The target is an RNA 2',3'-cyclic phosphodiesterase from Thermoprotei: MQKIRCFVSIDIEDPALVSNIVNFQVELKKLGINMKLVERENLHITLKFLGEISPTLLKEVTKLLHIIKFQPFNVRIVGVGAFPNIGNARVVWLGVKEGANELTMLQSIIDNNLVKLGFKKEKEYTPHVTIARIKDWSRRGRLRNFLEERTNLEFGEMRVTNFRLKQSILTSRGPIYRTLIEVPAAM

The starting design is an 86-residue minibinder: MEVLSPYEFNEILFKIRKKLMKYAKKNGYSKEERRELDDEFGKVYNPAMDAYKDAYMKQHGIKSIDEFYDIFENAAPVAQVKYGND

Here is the predicted structure of the unmutated complex.
């Protein structure tokens, strides 16, 4: 029995936006804090994590995702935060301003359809882009100061014209995300 | 005993944080005092997260910390901390 780790996402592919995020990641890395950066090709907004599912369930998920209709919309990536908080950061993430409501509505549509297949609904959803995992907590003050000065930083915009079902495949250098299906927005 | 999903784990902990921050703001904590309280929450959260990570990895046969964090980062909600905005 071979399970497939999947999630539904909006991938970050606008070149100017990607460039701005990568530039910020470079500045973050210059702090000299041990961290793992999310690869540029892996930048995304998660809509729903499915966990490890059977190939049979994957086929059912695929059928349900393909019938979802949604209109294209713009998102603006603005703000920097950390999980669980800036003083004890384990993960650094970027926020969404414009388009956050549309992402939330799309997530809710996906969530409501997938409950039919036994997936649990998420009670709260906050769109974000994870950009780094912090591996060294000994220098938390330096990271806190850096992030505090940049919490309202603007990274750019992109147009959402599709969402994707992704497979996560772990390698020694980190995850590789493979697109299983792409669901376009209405024209 | 089943280990909580990443979503369930974070939901519990972040509801507690949200209540602490509401209490602090209602009771006139300065911005700096709320930051310090949030840092103290992190000191409780971090050991809980490490214990959760170990239990989740063991139950699910996950051997790589990177694999756990790939799962966790995609599955869990994040708390919105509006830095500089009180």
């Amino acid at each position: 029995m071979q399970k497939i780790r999947c999630f539904v996402s909006i991938d970050i592919e606008d070149p100017a936006l990607v460039s701005n995020i990568v530039n910020f990641q470079v500045e973050l890395k210059k702090l000299g804090i041990n961290m793992k950066l999310v690869e540029r090709e892996n930048l995304h907004i998660t809509l729903k994590f499915l966990g490890e599912i059977s190939p049979t369930l994957l086929k059912e998920v695929t059928k349900l995702l393909h019938i979802i209709k949604f209109q294209p919309f713009n998102v603006r990536i603005v703000g920097v935060g950390a999980f669980p908080n800036i003083g004890n950061a384990r993960v650094v993430w970027l926020g969404v301003k414009e388009g956050a409501n549309e992402l939330t509505m799309l997530q809710s549509i996906i969530d409501n359809n997938l409950v039919k297949l036994g997936f649990k609904k998420e009670k709260e959803y906050t769109p974000h882009v994870t950009i780094a995992r912090i591996k060294d907590w000994s220098r938390r003050g330096r990271l806190r100061n850096f992030l505090e000065e940049r919490t309202n930083l603007e990274f750019g915009e992109m147009r959402v014209t599709n969402f994707r079902l992704k497979q996560s495949i772990l390698t020694s250098r980190g995850p590789i995300y493979r697109t299983l299906i792409e669901v376009p927005a209405a024209m | 005993m089943e280990v909580l999903s990443p979503y369930e784990f974070n939901e519990i902990l972040f509801k507690i944080r949200k209540k602490l921050m509401k209490y602090a703001k209602k009771n006139g904590y300065s911005k700096e005092e709320r930051r310090e309280l949030d840092d103290e929450f992190g000191k409780v959260y971090n050991p809980a997260m490490d214990a959760y990570k170990d239990a989740y990895m063991k139950q699910h046969g996950i051997k790589s910390i990177d694999e756990f964090y790939d799962i966790f980062e995609n599955a869990a909600p994040v708390a919105q901390v509006k830095y500089g905005n009180d």

The binder's three helices lie across the target's strands and loops, meeting aromatic Phe49 and Phe83, basic Arg5 and Arg90, and a charged loop at Glu122 to Glu124. All structures and binding effects here are computed, not measured. Mutations are always in the binder, and the partners they touch belong to the target.

The first candidate is D38S, in helix 2, where the aspartate rests against the target's Asn85 and makes a backbone hydrogen bond to it. The change is predicted to improve binding and becomes the working design. Serine keeps that bond and adds another, as does the binder's neighboring Asp39, so a small hydroxyl probably fits better beside this loop.

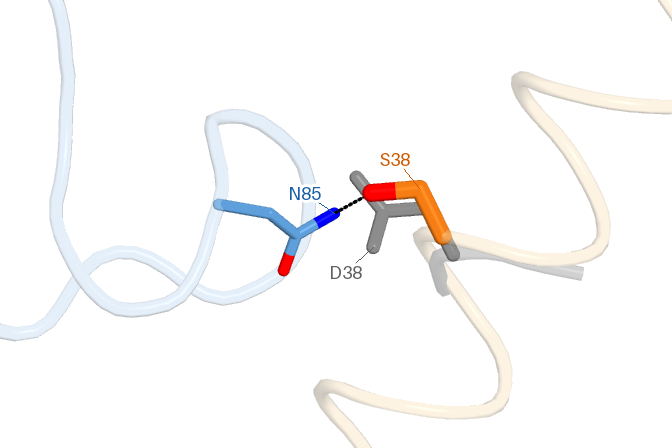
D38S beside the target's Asn85, with the old side chain gray, the new one orange and target residues blue. The close-ups each come from a single predicted structure, whose polar contacts are dashed; the text counts only contacts that most of the models share.

Next come E11D in helix 1 and P77M in helix 3, whose original residues only graze Lys123 and Glu124, respectively. This candidate scores above the working design, and both mutations carry forward. In a shifted pose, Asp11 has no steady partner, while Met77 lies against Trp93, Thr126 and His128. A flexible hydrophobic chain suits those rings and is the likelier contributor, though it is not tested alone.

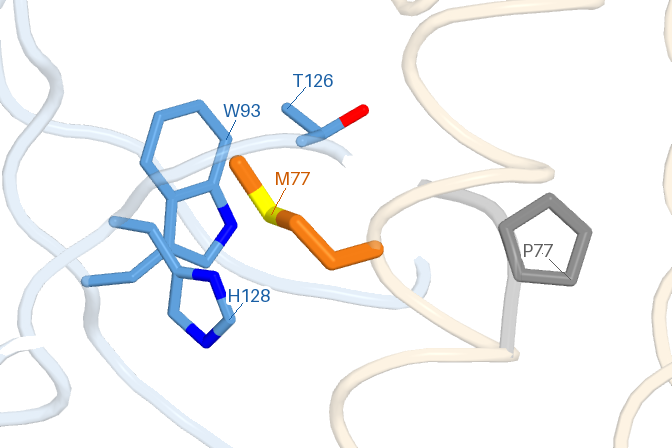
P77M with the target's Trp93, Thr126 and His128, the old binder overlaid on the new pose.

K53A removes a helix 2 lysine with no lasting contact, while E67K reverses a helix 3 charge that pairs with Arg5 but sits near Glu52. The result is expected to be a stronger binder, and both are kept. Ala53 stays clear of the target. Lys67 forms a salt bridge with Glu52, touches Leu170 and makes a backbone hydrogen bond to Arg5. It trades one like-charge neighbor for another, so charge alone is no obvious explanation.

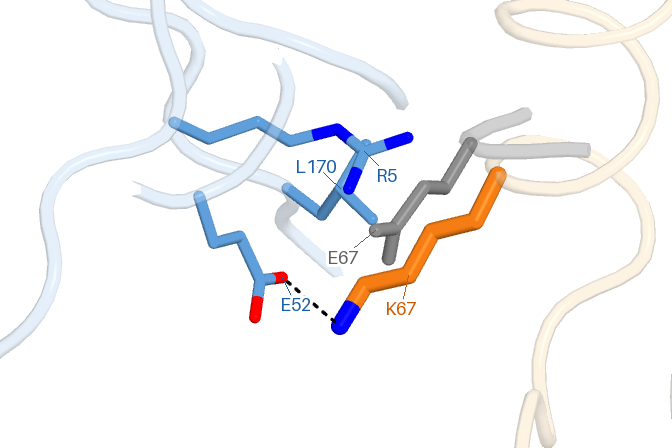
E67K among the target's Arg5, Glu52 and Leu170.

K19E in helix 1 and A75P in helix 3 replace residues without steady partners. Together they are predicted to impair binding severely. Pro75 reaches Phe49 and Glu19 remains free, but the pose moves and the binder's Tyr7 loses contacts along Glu122 to Glu124. That loss may be the cost, though either mutation could cause it.

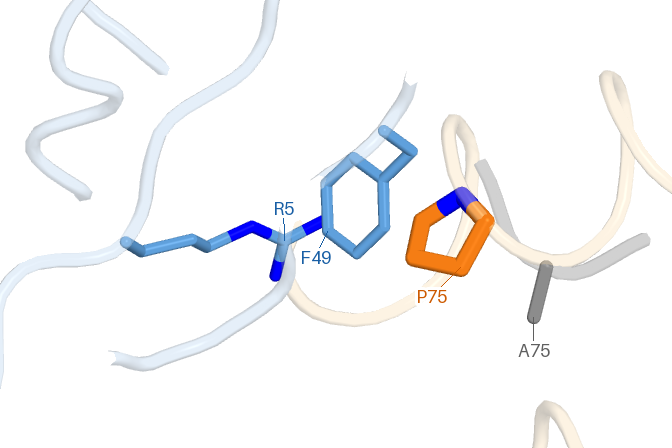
A75P with the target's Arg5 and Phe49, the old binder overlaid on the new pose.

K18R changes a helix 1 residue that has no regular contact, and M49Q replaces a helix 2 methionine lying against Arg90. The pair scores below the working design. Arg18 finds no partner, and Gln49 swaps packing for a hydrogen bond to Arg90, while the binder's Lys67 lets go of Arg5. The new bond apparently does not repay those losses.

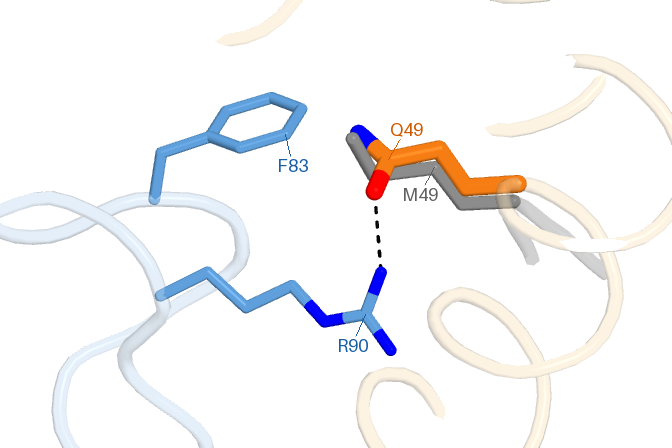
M49Q near the target's Phe83 and Arg90.

The next candidate combines F14L, R35K, D50E and A76T. The binder's Phe14 rests on Phe83 and Pro84, its Arg35 touches Arg144 and pairs with Glu148, its Asp50 pairs with Arg90, and its Ala76 meets Phe83. This is expected to be a much weaker binder. Both salt bridges and the contact at 76 survive, but Leu14 makes no stable contact, and the binder's Asn46 loses its hydrogen bonds to Arg90. Removing the aromatic ring is one plausible cause.

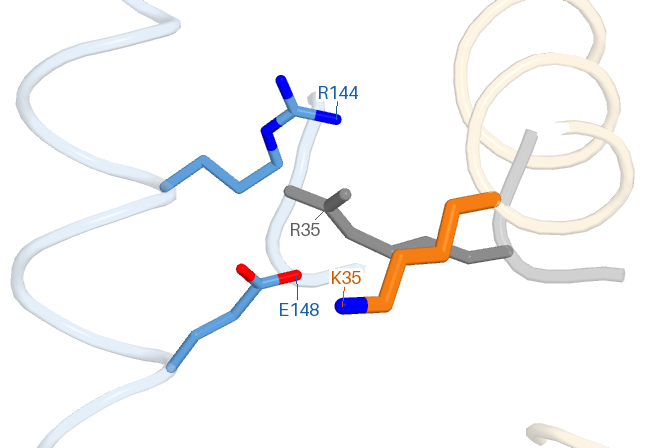
R35K with the target's Arg144 and Glu148.

M49Q and A75P now appear together, replacing the methionine against Arg90 and the alanine with no steady partner. The candidate scores far below the working design. No reliable pose emerges, so contacts cannot explain it.

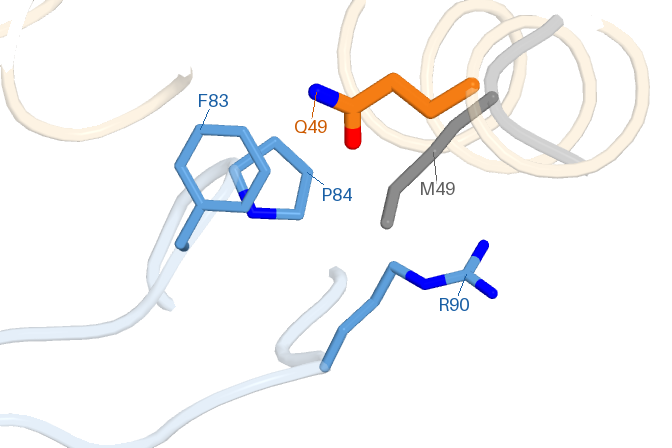
M49Q with the target's Phe83, Pro84 and Arg90, the variant overlaid on the earlier design's pose.

Then M49Q is tried alone, again removing the methionine from Arg90. It is predicted to impair binding. Glutamine hydrogen-bonds to Arg90, but the binder's Tyr69 loses its own bond to that arginine, and its Lys67 loses the backbone bond to Arg5. In this background, methionine seems to support the surrounding contacts better.

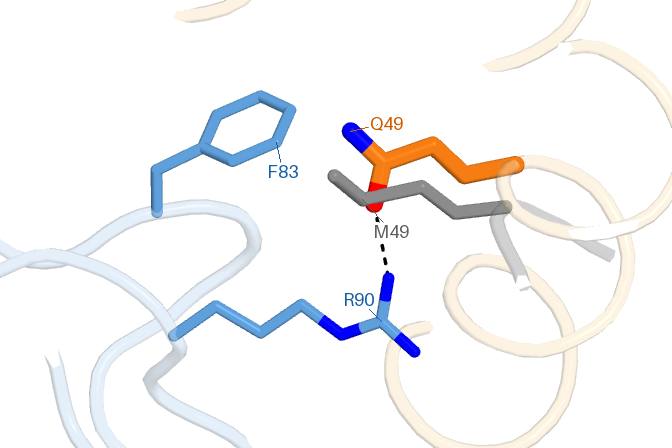
M49Q on its own, beside the target's Phe83 and Arg90.

K67E restores glutamate where lysine engages Arg5, Glu52 and Leu170, and N85D changes a binder loop residue with no persistent contact. The candidate scores level with the working design, which stays in place. Glu67 pairs with Arg5 but again sits near Glu52, and Asp85 remains free. Lying between opposite charges, position 67 seems to accept either sign.

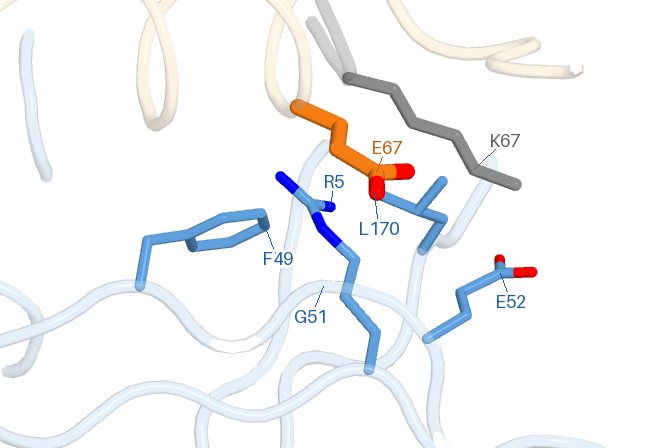
K67E with the target's Arg5, Phe49, Gly51, Glu52 and Leu170.

M49Q, K67E and A75P are then joined by D86Q. Beforehand, the binder's Met49 lies on Arg90, its Lys67 engages Arg5, Glu52 and Leu170, and its Ala75 and terminal Asp86 have no steady partners. The combination is predicted to improve binding, and all four enter the working design. Glu67 now rests on Phe49, still near Glu52, while Gln49, Pro75 and Gln86 only brush the target. The binder's Tyr7, Asp66 and Asn74 gain backbone hydrogen bonds with Lys123, Arg5 and Thr126, respectively. These may help, but no single mutation earns the credit, and the contacts do not explain why M49Q and A75P fare so differently here.

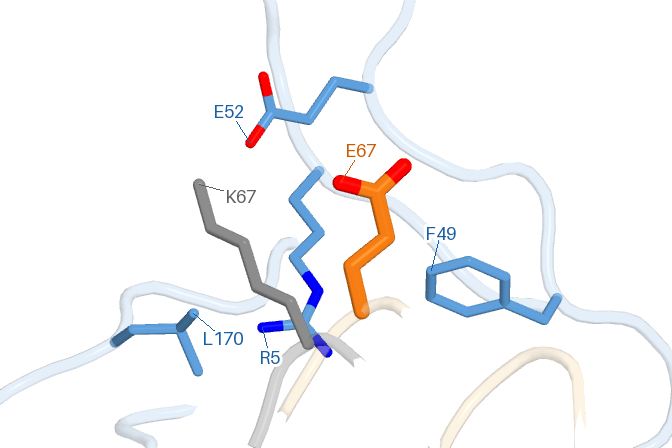
K67E with the target's Arg5, Phe49, Glu52 and Leu170.

Another candidate carries K43E, E67Q, A76V and Q80Y. The binder's Lys43 skims Asn88, its Glu67 meets Phe49 and its Ala76 meets Phe83. Its Gln80, in helix 3, lies against Phe83 and Trp93, hydrogen-bonding to Trp93 and the backbone of Ala82 and Pro84. Binding is predicted to suffer badly. The pose shifts, Glu43 and Gln67 make only glancing contacts, Val76 leaves Phe83, and Tyr80 retains only Phe83. A bulky ring probably cannot reproduce the amide's bonds, and contacts from the binder's Tyr7 are lost too.

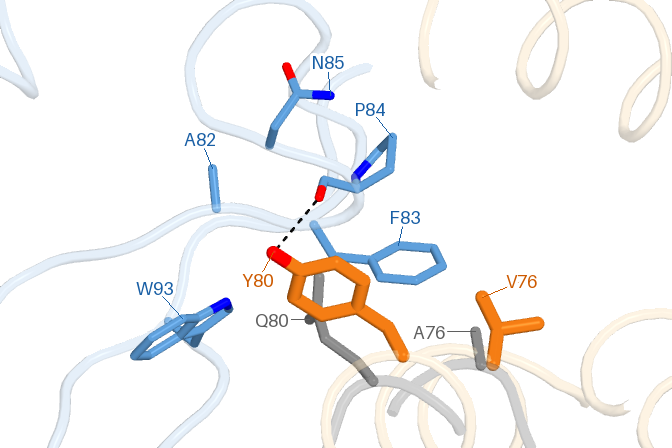
Q80Y and A76V with the target's Ala82 to Asn85 and Trp93, the old binder overlaid on the new pose.

Y45L replaces a helix 2 tyrosine lying on Phe83 and Pro84, alongside E67M at the Phe49 contact. This is expected to be a far weaker binder. Its placement is too uncertain to read, so the loss of aromatic packing is only a suspect.

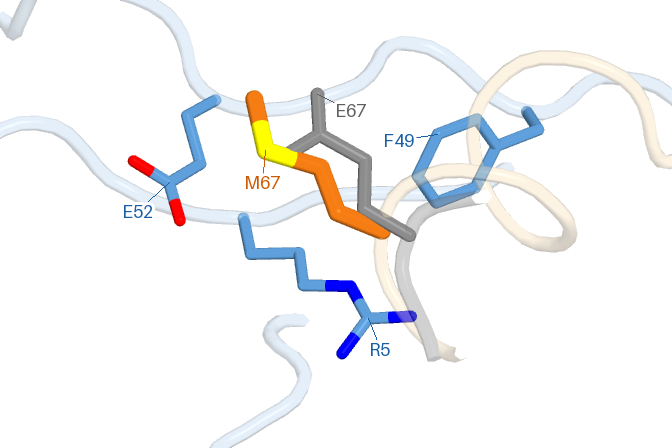
E67M with the target's Arg5, Phe49 and Glu52, the variant overlaid on the earlier design's pose.

Y7E and V78N alter residues facing the same loop. The tyrosine packs and hydrogen-bonds along Glu122 to Glu124, while the valine rests on Glu124 and Tyr125. The candidate scores far below the working design. Asn78 bonds to the backbone of Glu124 but leaves Tyr125, and Glu7 disengages. An acid likely makes a poor substitute for a ring beside two glutamates.

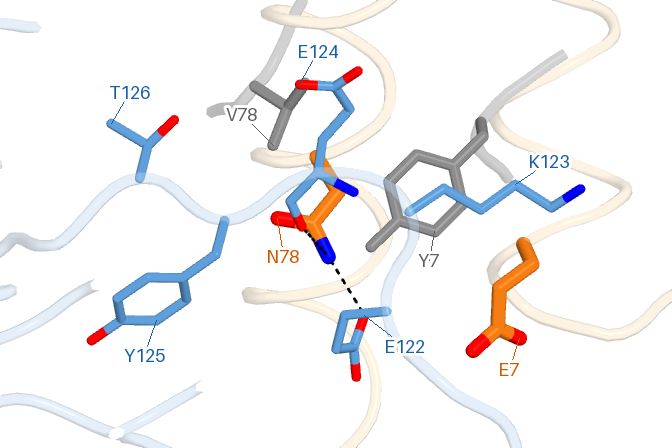
V78N and Y7E with the target's Glu122 to Thr126.

Y7I, F14A, R17Y and E67L replace the tyrosine on that loop, the phenylalanine on Phe83 and Pro84, an unengaged helix 1 arginine and the glutamate on Phe49. They are predicted to impair binding greatly. Tyr17 reaches the target's Asn85, and Leu67 touches Arg5, Phe49 and Glu52, but Ile7 and Ala14 hold nothing steadily. The new packing probably cannot make up for two missing rings.

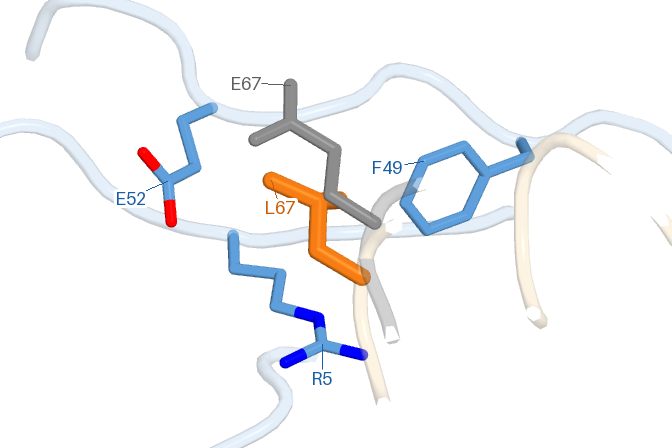
E67L against the target's Arg5, Phe49 and Glu52.

Y7R, E67Q, Q80M and Q86R change the loop-binding tyrosine, the glutamate on Phe49, the glutamine bonded around Trp93 and the terminal residue grazing Ile86. This candidate is expected to be a weaker binder. In a shifted pose, Arg7 pairs with Glu122, Gln67 disengages, Met80 keeps only Phe83, and Arg86 stays peripheral. New salt bridges apparently fall short of replacing the lost hydrogen bonds and packing.

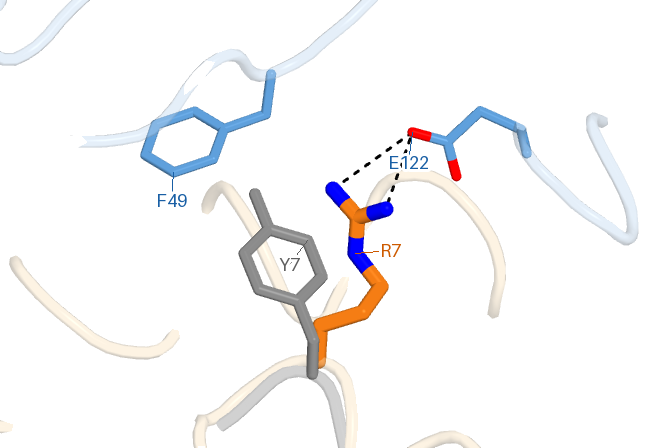
Y7R with the target's Phe49 and Glu122, the old binder overlaid on the new pose.

The best design carries E11D, D38S, M49Q, K53A, A75P, P77M and D86Q, with position 67 back at glutamate. It scores far above the start and has a confidently predicted interface: MEVLSPYEFNDILFKIRKKLMKYAKKNGYSKEERRELSDEFGKVYNPAQDAYADAYMKQHGIKSIDEFYDIFENPAMVAQVKYGNQ

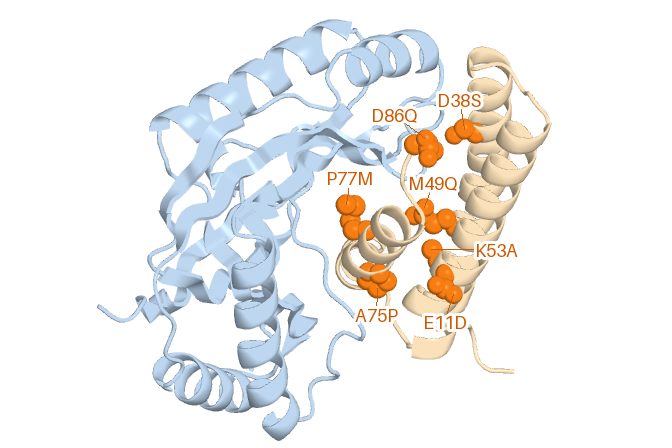
The final complex, with the target pale blue, the binder pale orange and side chains that differ from the start as orange spheres.

For this target, the predictions favor a binder with tyrosine at 7 along the Glu122 loop, and aromatic rings at 14 and 45 against Phe83 and Pro84. They favor a small hydroxyl at 38 beside the target's Asn85, methionine at 77 against Trp93 and His128, hydrophobic valine at 78 on Tyr125, and a hydrogen-bonding amide at 80. Binder acids at 39, 50, 70 and 73 complement Arg144, Arg90, Arg5 and Arg133, respectively, while 67 tolerates glutamate or lysine. The predictions argue against removing those rings or that amide, although each was changed only alongside other mutations. Glutamine at 49 and proline at 75 are favored only in combination with Glu67 and Gln86, and should not be assumed to help elsewhere.